Substitutions in a nanobody against a bacterial integration host factor-like protein

The target was a bacterial integration host factor-like helix-two turn-helix domain-containing protein.

Target sequence: MAAVKETASTAPQTPERSRQQRLEALRRANDIRSERARLKERLRKGELAITDVLSDPPPCVHTAKVLDLLLAVPKYGRVKANKVLERCRVSPSKTVNGLTPRQRKELVEVLRG

Starting nanobody, numbered sequentially rather than by an antibody scheme: EVQLVESGGGVVQPGGSLRLSCAASGFTSSSGFMYWYRQAAGIERELIARISSFKYTDYVDSVKGRFTISRDNSENTMYLQMNSLRAEDTGLYYCAKLNYGPDYKPTLIWGQGTLVTVSS

In silico complex, binder last:
Amino acid sequence: MAAVKETASTAPQTPERSRQQRLEALRRANDIRSERARLKERLRKGELAITDVLSDPPPCVHTAKVLDLLLAVPKYGRVKANKVLERCRVSPSKTVNGLTPRQRKELVEVLRG
Amino acid sequence: EVQLVESGGGVVQPGGSLRLSCAASGFTSSSGFMYWYRQAAGIERELIARISSFKYTDYVDSVKGRFTISRDNSENTMYLQMNSLRAEDTGLYYCAKLNYGPDYKPTLIWGQGTLVTVSS
């Protein structure tokens, strides 16, 4: 079973302050997950272009894997998505904000064509 | 209420320069492409340049090297520096901005346009 990664308080404070910080972190994580799901639905329906998302990513996908976003687009199955990433020398674990400017440009070019 | 207001249009001689501005207000995020379009009389509006909030730019061939798009995210303002203007650049210049909204369904928000006339 993979370890659960979550944003945790880094230092003990008053119990009420620490609890409040943990609750807000959980709310933020849930908000991001919900926003990401809505964005992926737009990608699935073709109402939002993957190339626009990669060129100007909204905050909800900054820490999302590029592969996960590609797989939301109907014409990209696992094989095709991995071939695109391999062609652009992008790791399957690379996040949207982890893309270098060159990687982002190459991905957008390949995905247009 | 989201709003875009263009300014800076005017009359200029061939070879001259103009700087257009587009002020955005009411948007919940600075994310989203901003665009310049132009429309000559009797022709459909055409995209001429765009810029992302990360300042990546694209231009159509007819304006490359002559026009420069830029963006100030802290002031929510986009600019178009137009140099070496030609008669064929005459038209109504619109800015547009991609708006995602809470459901992430993209829509373009349009300004009202600013007129650029290039004539002797």
């Amino acid at each position: 079973m993979a370890a659960v990664k979550e944003t945790a308080s880094t230092a003990p404070q008053t119990p009420e302050r620490s609890r409040q910080q943990r609750l807000e972190a959980l709310r933020r994580a849930n908000d991001i997950r919900s926003e990401r799901a809505r964005l992926k639905e737009r990608l699935r329906k073709g109402e939002l272009a993957i190339t626009d998302v990669l060129s100007d990513p909204p905050p909800c996908v900054h820490t999302a894997k590029v592969l996960d976003l590609l797989l939301a687009v109907p014409k990209y199955g696992r094989v095709k998505a991995n071939k695109v990433l391999e062609r652009c020398r992008v790791s399957p674990s690379k996040t949207v904000n982890g893309l270098t400017p060159r990687q982002r440009k190459e991905l957008v070019e390949v995905l247009r064509g | 209420e989201v709003q875009l207001v263009e300014s800076g249009g005017g009359v200029v001689q061939p070879g001259g320069s103009l700087r257009l501005s587009c002020a955005a207000s009411g948007f919940t995020s600075s994310s989203g492409f901003m665009y310049w379009y132009r429309q000559a009389a009797g022709i459909e509006r055409e995209l001429i340049a765009r810029i992302s909030s990360f300042k990546y730019t694209d231009y159509v061939d007819s304006v490359k090297g002559r026009f420069t798009i830029s963006r100030d995210n802290s002031e929510n303002t986009m600019y178009l520096q137009m140099n070496s203007l030609r008669a064929e650049d005459t038209g109504l210049y619109y800015c547009a901005k991609l708006n995602y909204g809470p459901d992430y369904k993209p829509t373009l928000i349009w300004g009202q346009g600013t007129l650029v006339t290039v004539s002797s």

All structures and binding outcomes described here were computed predictions, and none was measured.

1. Glutamate in place of the binder's Ser53 was flagged for a large loss of predicted affinity. This CDR2 serine had hydrogen-bonded to target Asp56 through both its backbone and its hydroxyl. The mutant could not be placed reliably on the target, probably because a longer, acidic side chain now faced that aspartate. The starting sequence remained the working design.

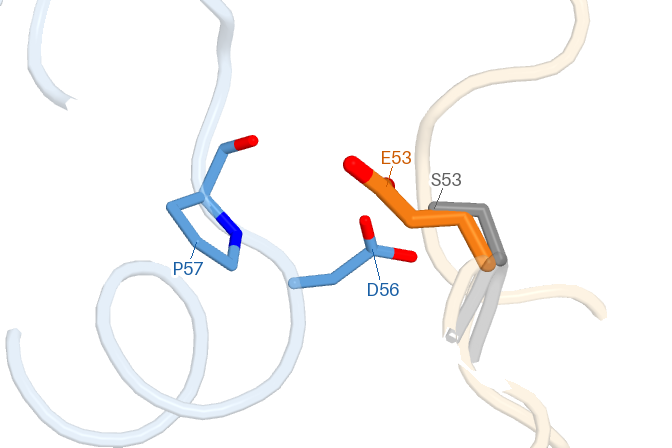
Glutamate (orange) in place of Ser53 (gray), overlaid on the earlier pose, with target Asp56 and Pro57 in blue. Dashes in these pictures mark polar contacts in a single prediction; a bond that most other predictions lack is treated as absent in the text.

2. After arginine was put in place of Phe54 in CDR2, the binder showed a large predicted gain in affinity. Phenylalanine had rested against target Pro57. Arginine kept that contact, added target Ser55 and hydrogen-bonded to target Asn97, while binder Ser52 also engaged Ser55. A long stem with a polar tip apparently suited this spot, despite the like charge of target Arg104 nearby. Arg54 was carried forward.

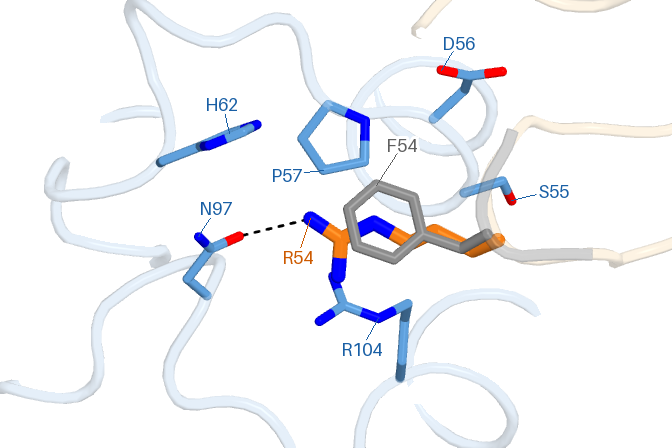
Arginine in place of Phe54, with target Ser55, Pro57, Asn97 and Arg104.

3. Arginine in place of Leu98 in CDR3 seemed to enhance the modelled affinity. Leucine had made no lasting contact, whereas arginine reached target Asp52 and formed a salt bridge. That charge pair presumably outweighed the packing lost elsewhere, by binder Phe33 against target Ser55 and by binder Lys105 against target Arg42. Arg98 joined the working design.

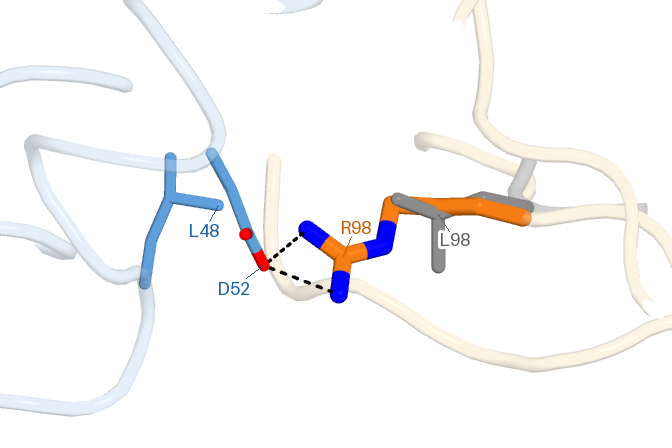
Arginine in place of Leu98, with target Leu48 and Asp52.

4. For lysine in place of Gly32 in CDR1, the computed verdict was much worse binding. The glycine backbone had hydrogen-bonded to target Asp56, and with lysine no dependable complex emerged. There was probably little room for a long side chain where the loop came so close to the target. Glycine stayed.

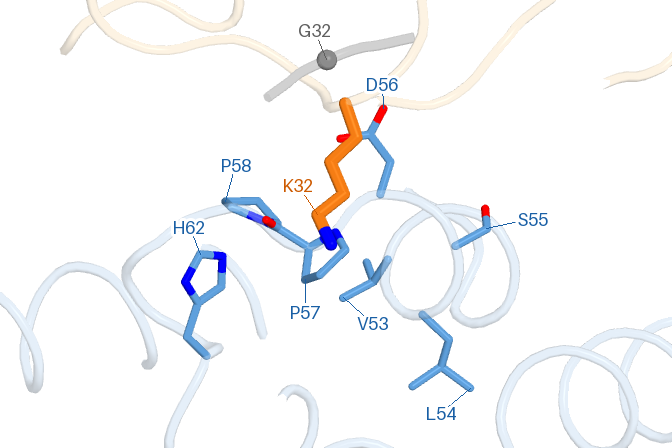
Lysine in place of Gly32, overlaid on the earlier pose, with target Ser55, Asp56 and Pro57.

5. With glycine in place of Asp103 in CDR3, the binder was predicted to hold the target far less firmly. The backbone hydrogen bond to target Arg42 survived, but binder Pro102 lost its backbone bond to target Arg38, and binder Tyr104 no longer lay against that arginine. Glycine may have loosened the loop that positioned both neighbours. Asp103 was retained.

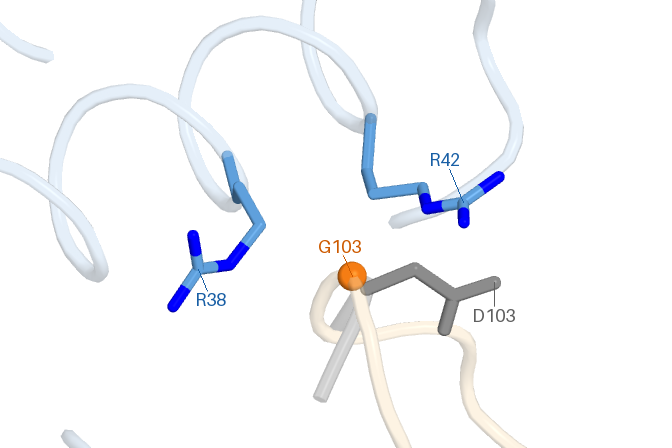
Glycine in place of Asp103, with target Arg38 and Arg42.

6. Glutamine in place of Asp58 in CDR2 registered as roughly neutral for predicted affinity. The salt bridge to target Arg112 gave way to a glancing contact, while binder Lys105 settled back against target Arg42. The charge pair seemed to contribute little on balance, as often happens where water competes for both partners. The substitution was not kept.

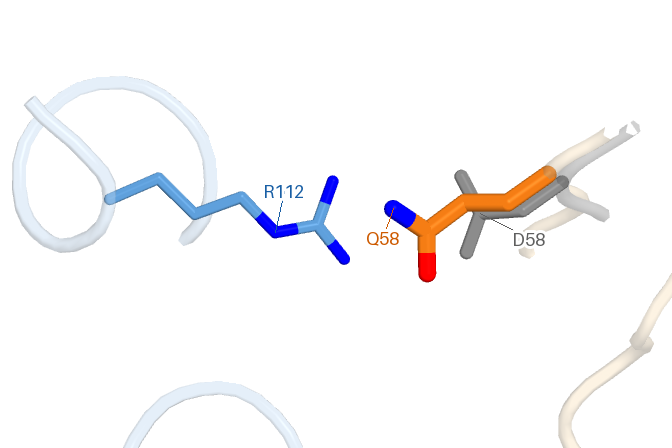
Glutamine in place of Asp58, with target Arg112.

7. After isoleucine went in place of Phe33, leucine in place of Arg54 and tryptophan in place of Tyr100, predicted affinity fell far below that of the working design. Ile33 still touched target Asp52 but lost its packing and backbone bond with Asp56. Leu54 lay against target Ser55, Arg104 and Val108, without the bond to Asn97. Trp100 kept the tyrosine's contacts with target Leu48 and Pro58 and added hydrogen bonds to Asp56. The whole binder shifted, and its Gly32 also let go of target Asp56. No single substitution could be blamed, and none was carried forward.

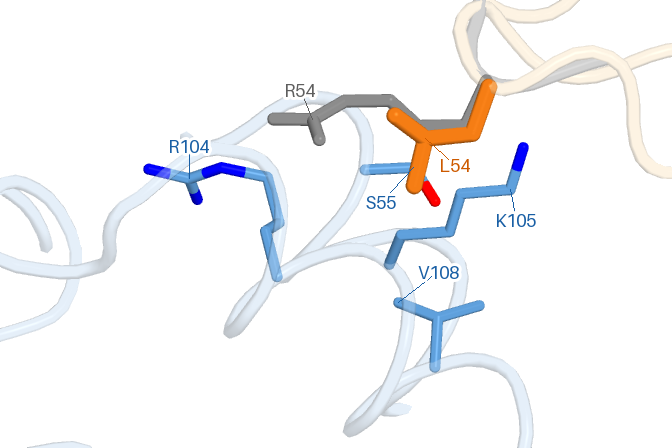
Leucine in place of Arg54, with the old binder overlaid on the new pose beside target Ser55, Arg104 and Val108.

8. Histidine in place of Arg54, leucine in place of Tyr56 and threonine in place of Arg98 together appeared to raise the computed affinity. His54 gave up the bond to target Asn97 but stayed against Pro57, and it packed against and hydrogen-bonded to target Arg104, where arginine had brought a like charge. Leu56 covered target Ser55, Arg104 and Lys105 as tyrosine had, and Thr98 lost the salt bridge to target Asp52. Elsewhere, the binder's framework Arg71 formed a salt bridge with target Asp56, and its Ser31 bonded to the backbone of target Pro57. Reduced repulsion and these new contacts may have paid for the losses, though the credit could not be divided. This mutant became the working design.

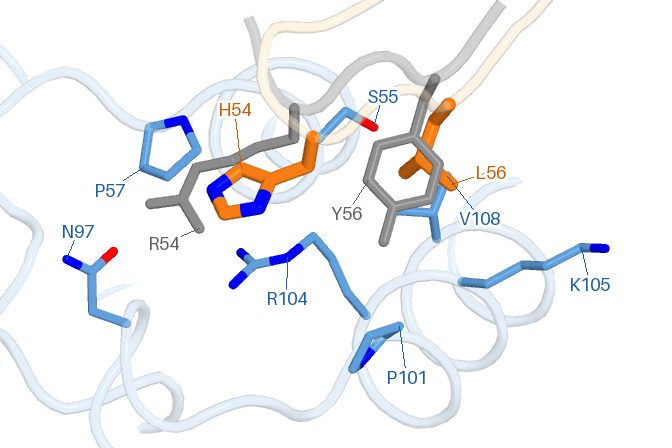
Histidine in place of Arg54 and leucine in place of Tyr56, with target Ser55, Pro57, Arg104 and Lys105.

9. The verdict on serine in place of Gly32, threonine in place of Ser52 and aspartate in place of Ser53 was a large drop in predicted binding. All three original residues had contacted target Asp56, and the mutant found no convincing position on the target. Crowding, or a second carboxylate beside that aspartate, could have been responsible. All three substitutions were dropped.

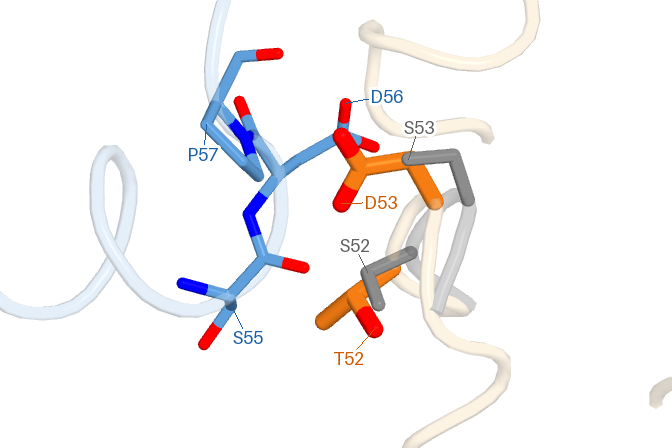
Aspartate in place of Ser53 and threonine in place of Ser52, overlaid on the earlier pose, with target Ser55, Asp56 and Pro57.

10. With serine in place of His54, the modelled binder held the target less firmly. Serine made a hydrogen bond to the backbone of target Ser55 but gave up the histidine's contacts with Pro57 and Arg104. Polarity alone seemed insufficient without a side chain large enough to span the gap. His54 stayed.

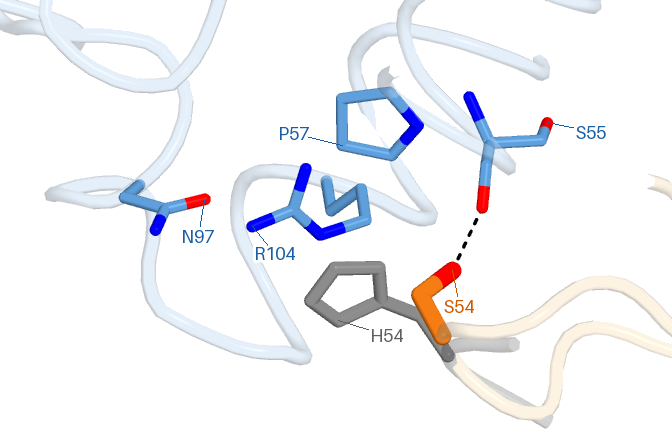
Serine in place of His54, with target Ser55, Pro57 and Arg104.

11. Arginine in place of Ser29, glycine in place of Ser52 and serine in place of Asp58 were flagged for a steep loss of predicted affinity. Position 29 only grazed the target before and after. Gly52 lost the serine's hydrogen bond to the backbone of target Ser55 and most of its contact with Ser55 and Asp56, while Ser58 lost the salt bridge to target Arg112. Since that bridge had seemed dispensable in mutant 6, position 52 was the likelier cause, although it was not tested alone. The working design was unchanged.

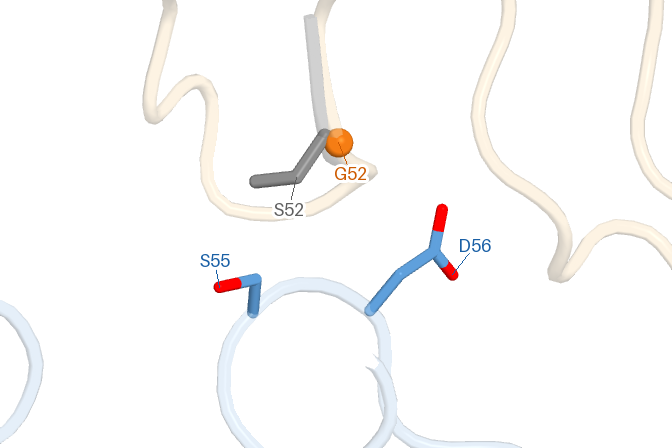
Glycine in place of Ser52, with target Ser55 and Asp56.

12. After lysine was put in place of Phe33 in CDR1, the binder showed a large computed loss of affinity. The ring had lain across target Asp52, Ser55 and Asp56. Lysine kept the backbone bond to Asp56 and gained a salt bridge to Asp52 and a hydrogen bond to Ser55, but it brought its charge near target Arg112, and binder Arg71 lost its bridge to Asp56. The new polar contacts apparently could not replace the ring's broad packing. Phe33 was retained.

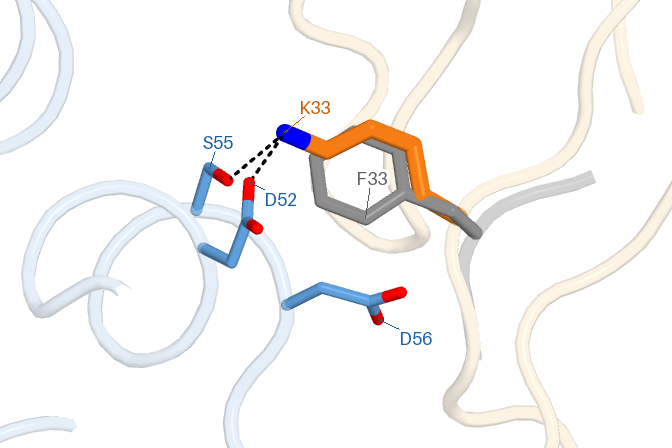
Lysine in place of Phe33, with target Asp52, Ser55 and Asp56.

13. Lysine in place of Phe33, histidine in place of Ser53 and leucine in place of Tyr104 seemed to diminish predicted affinity sharply. Tyr104 in CDR3 had hydrogen-bonded to target Glu35 and nestled among Arg38, Leu39, Pro58 and Cys60. Leucine offered neither ring nor hydroxyl, but the complex was too uncertain for its contacts to be read. Lys33 had already been costly alone, so the share of the other two remained unknown. The mutant was set aside.

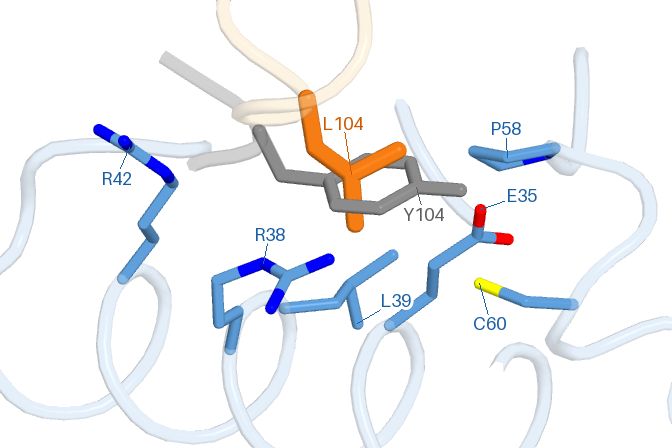
Leucine in place of Tyr104, with target Glu35, Arg38, Leu39, Pro58 and Cys60.

14. For alanine in place of Arg50, tryptophan in place of Ser52 and glutamate in place of Asp103, the prediction was much weaker binding. The original residues had supplied, respectively, a salt bridge to target Asp52, a close fit against target Ser55 and Asp56, and a backbone bond to target Arg42. No trustworthy arrangement was found for the mutant. The missing charge and the bulky indole were both plausible causes, and nothing was kept.

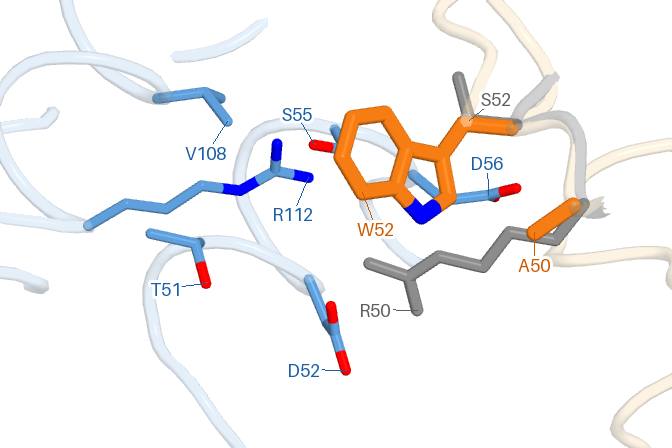
Tryptophan in place of Ser52 and alanine in place of Arg50, overlaid on the earlier pose, with target Asp52, Ser55, Asp56 and Arg112.

15. With tyrosine in place of Lys105 in CDR3, the binder was expected to hold the target about as firmly as before. Tyrosine kept the packing against target Arg42, removed the like charge beside it and also reached target Glu47. The contacts looked favorable and did not explain the lack of a gain. The working design kept its lysine.

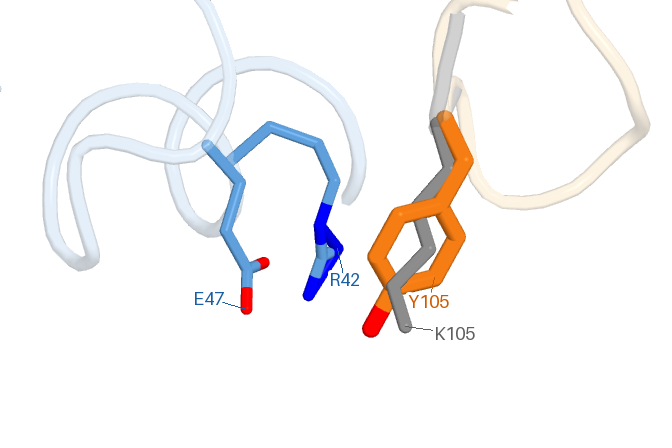
Tyrosine in place of binder Lys105, with target Arg42 and Glu47.

16. Glutamate in place of Ser31, glycine in place of Asp58 and glutamate in place of Tyr104 registered as a severe loss of predicted affinity. The replaced residues had engaged the backbone of target Pro57, target Arg112 and the patch around target Glu35, and the mutant's placement was unreliable. Exchanging a well-packed ring for an acid beside Glu35 was a likely liability, though its effect was not isolated. The mutant was discarded.

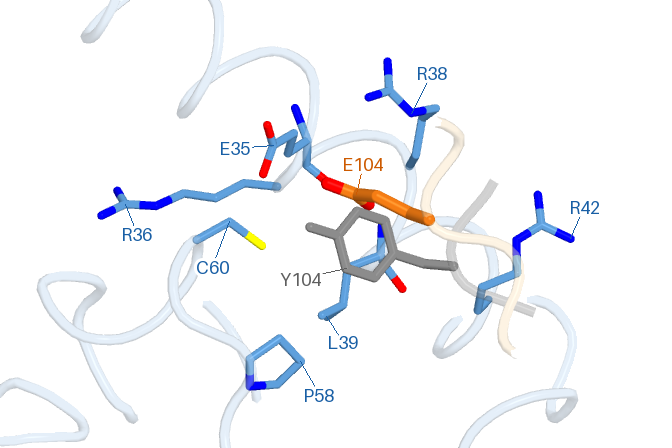
Glutamate in place of Tyr104, overlaid on the earlier pose, with target Glu35, Arg38, Leu39 and Pro58.

17. After lysine went in place of His54, computed affinity was about level with that of the working design. Lysine lay along target Ser55, Pro57 and Arg104 and hydrogen-bonded to Asn97, much as arginine had. Those contacts may have been offset by the like charge of Arg104 and the loss of the bond between binder Ser31 and target Pro57. Histidine was retained.

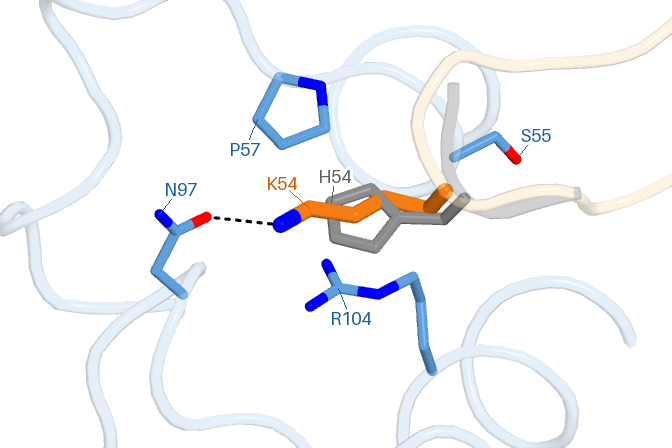
Lysine in place of His54, with target Ser55, Pro57, Asn97 and Arg104.

18. Glutamine in place of Asp58, now in the design carrying His54, Leu56 and Thr98, seemed to leave predicted affinity intact. As in mutant 6, the salt bridge to target Arg112 dwindled to a marginal contact at no evident cost, again suggesting that it bore little load. Asp58 stayed.

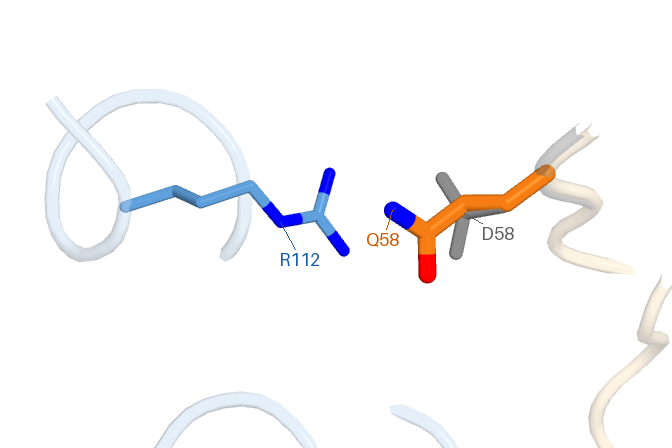
Glutamine in place of Asp58, beside target Arg112.

The best design overall was mutant 8, predicted to bind far better than the start. It carried histidine in place of Phe54, leucine in place of Tyr56 and threonine in place of Leu98.

Final sequence: EVQLVESGGGVVQPGGSLRLSCAASGFTSSSGFMYWYRQAAGIERELIARISSHKLTDYVDSVKGRFTISRDNSENTMYLQMNSLRAEDTGLYYCAKTNYGPDYKPTLIWGQGTLVTVSS

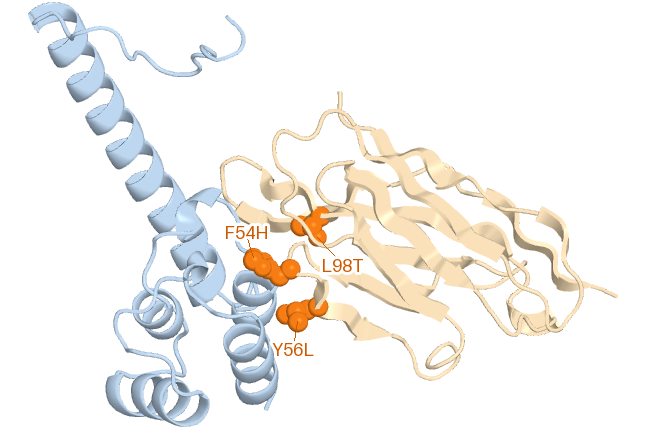
The final complex, with the target pale blue, the binder pale orange and the side chains that differ from the start as orange spheres.

The predictions favored a binder that fitted CDR1 and CDR2 closely around target Ser55, Asp56 and Pro57. On the binder, that meant glycine at 32, an aromatic ring at 33 and small hydroxyl side chains at 52 and 53, with Arg50 and Arg71 pairing with target Asp52 and Asp56. At binder position 54 they favored a side chain able both to pack and to hydrogen-bond at some distance, as histidine, lysine and arginine did. In CDR3, the favored designs kept Tyr100 against target Leu48 and Pro58, Tyr104 between the target's Glu35 helix and Pro58, and aspartate rather than glycine at 103.

Other binder positions were more forgiving. Glutamine at 58 and tyrosine at 105 made little predicted difference, and arginine at 98 helped alone but was absent from the best design. The predictions disfavored an acid at 53, lysine at 32 or 33, a short side chain at 54, and the combinations that replaced Ser52 or Tyr104. Above all, they favored preserving the close fit around target Asp56, even over gaining a salt bridge nearby.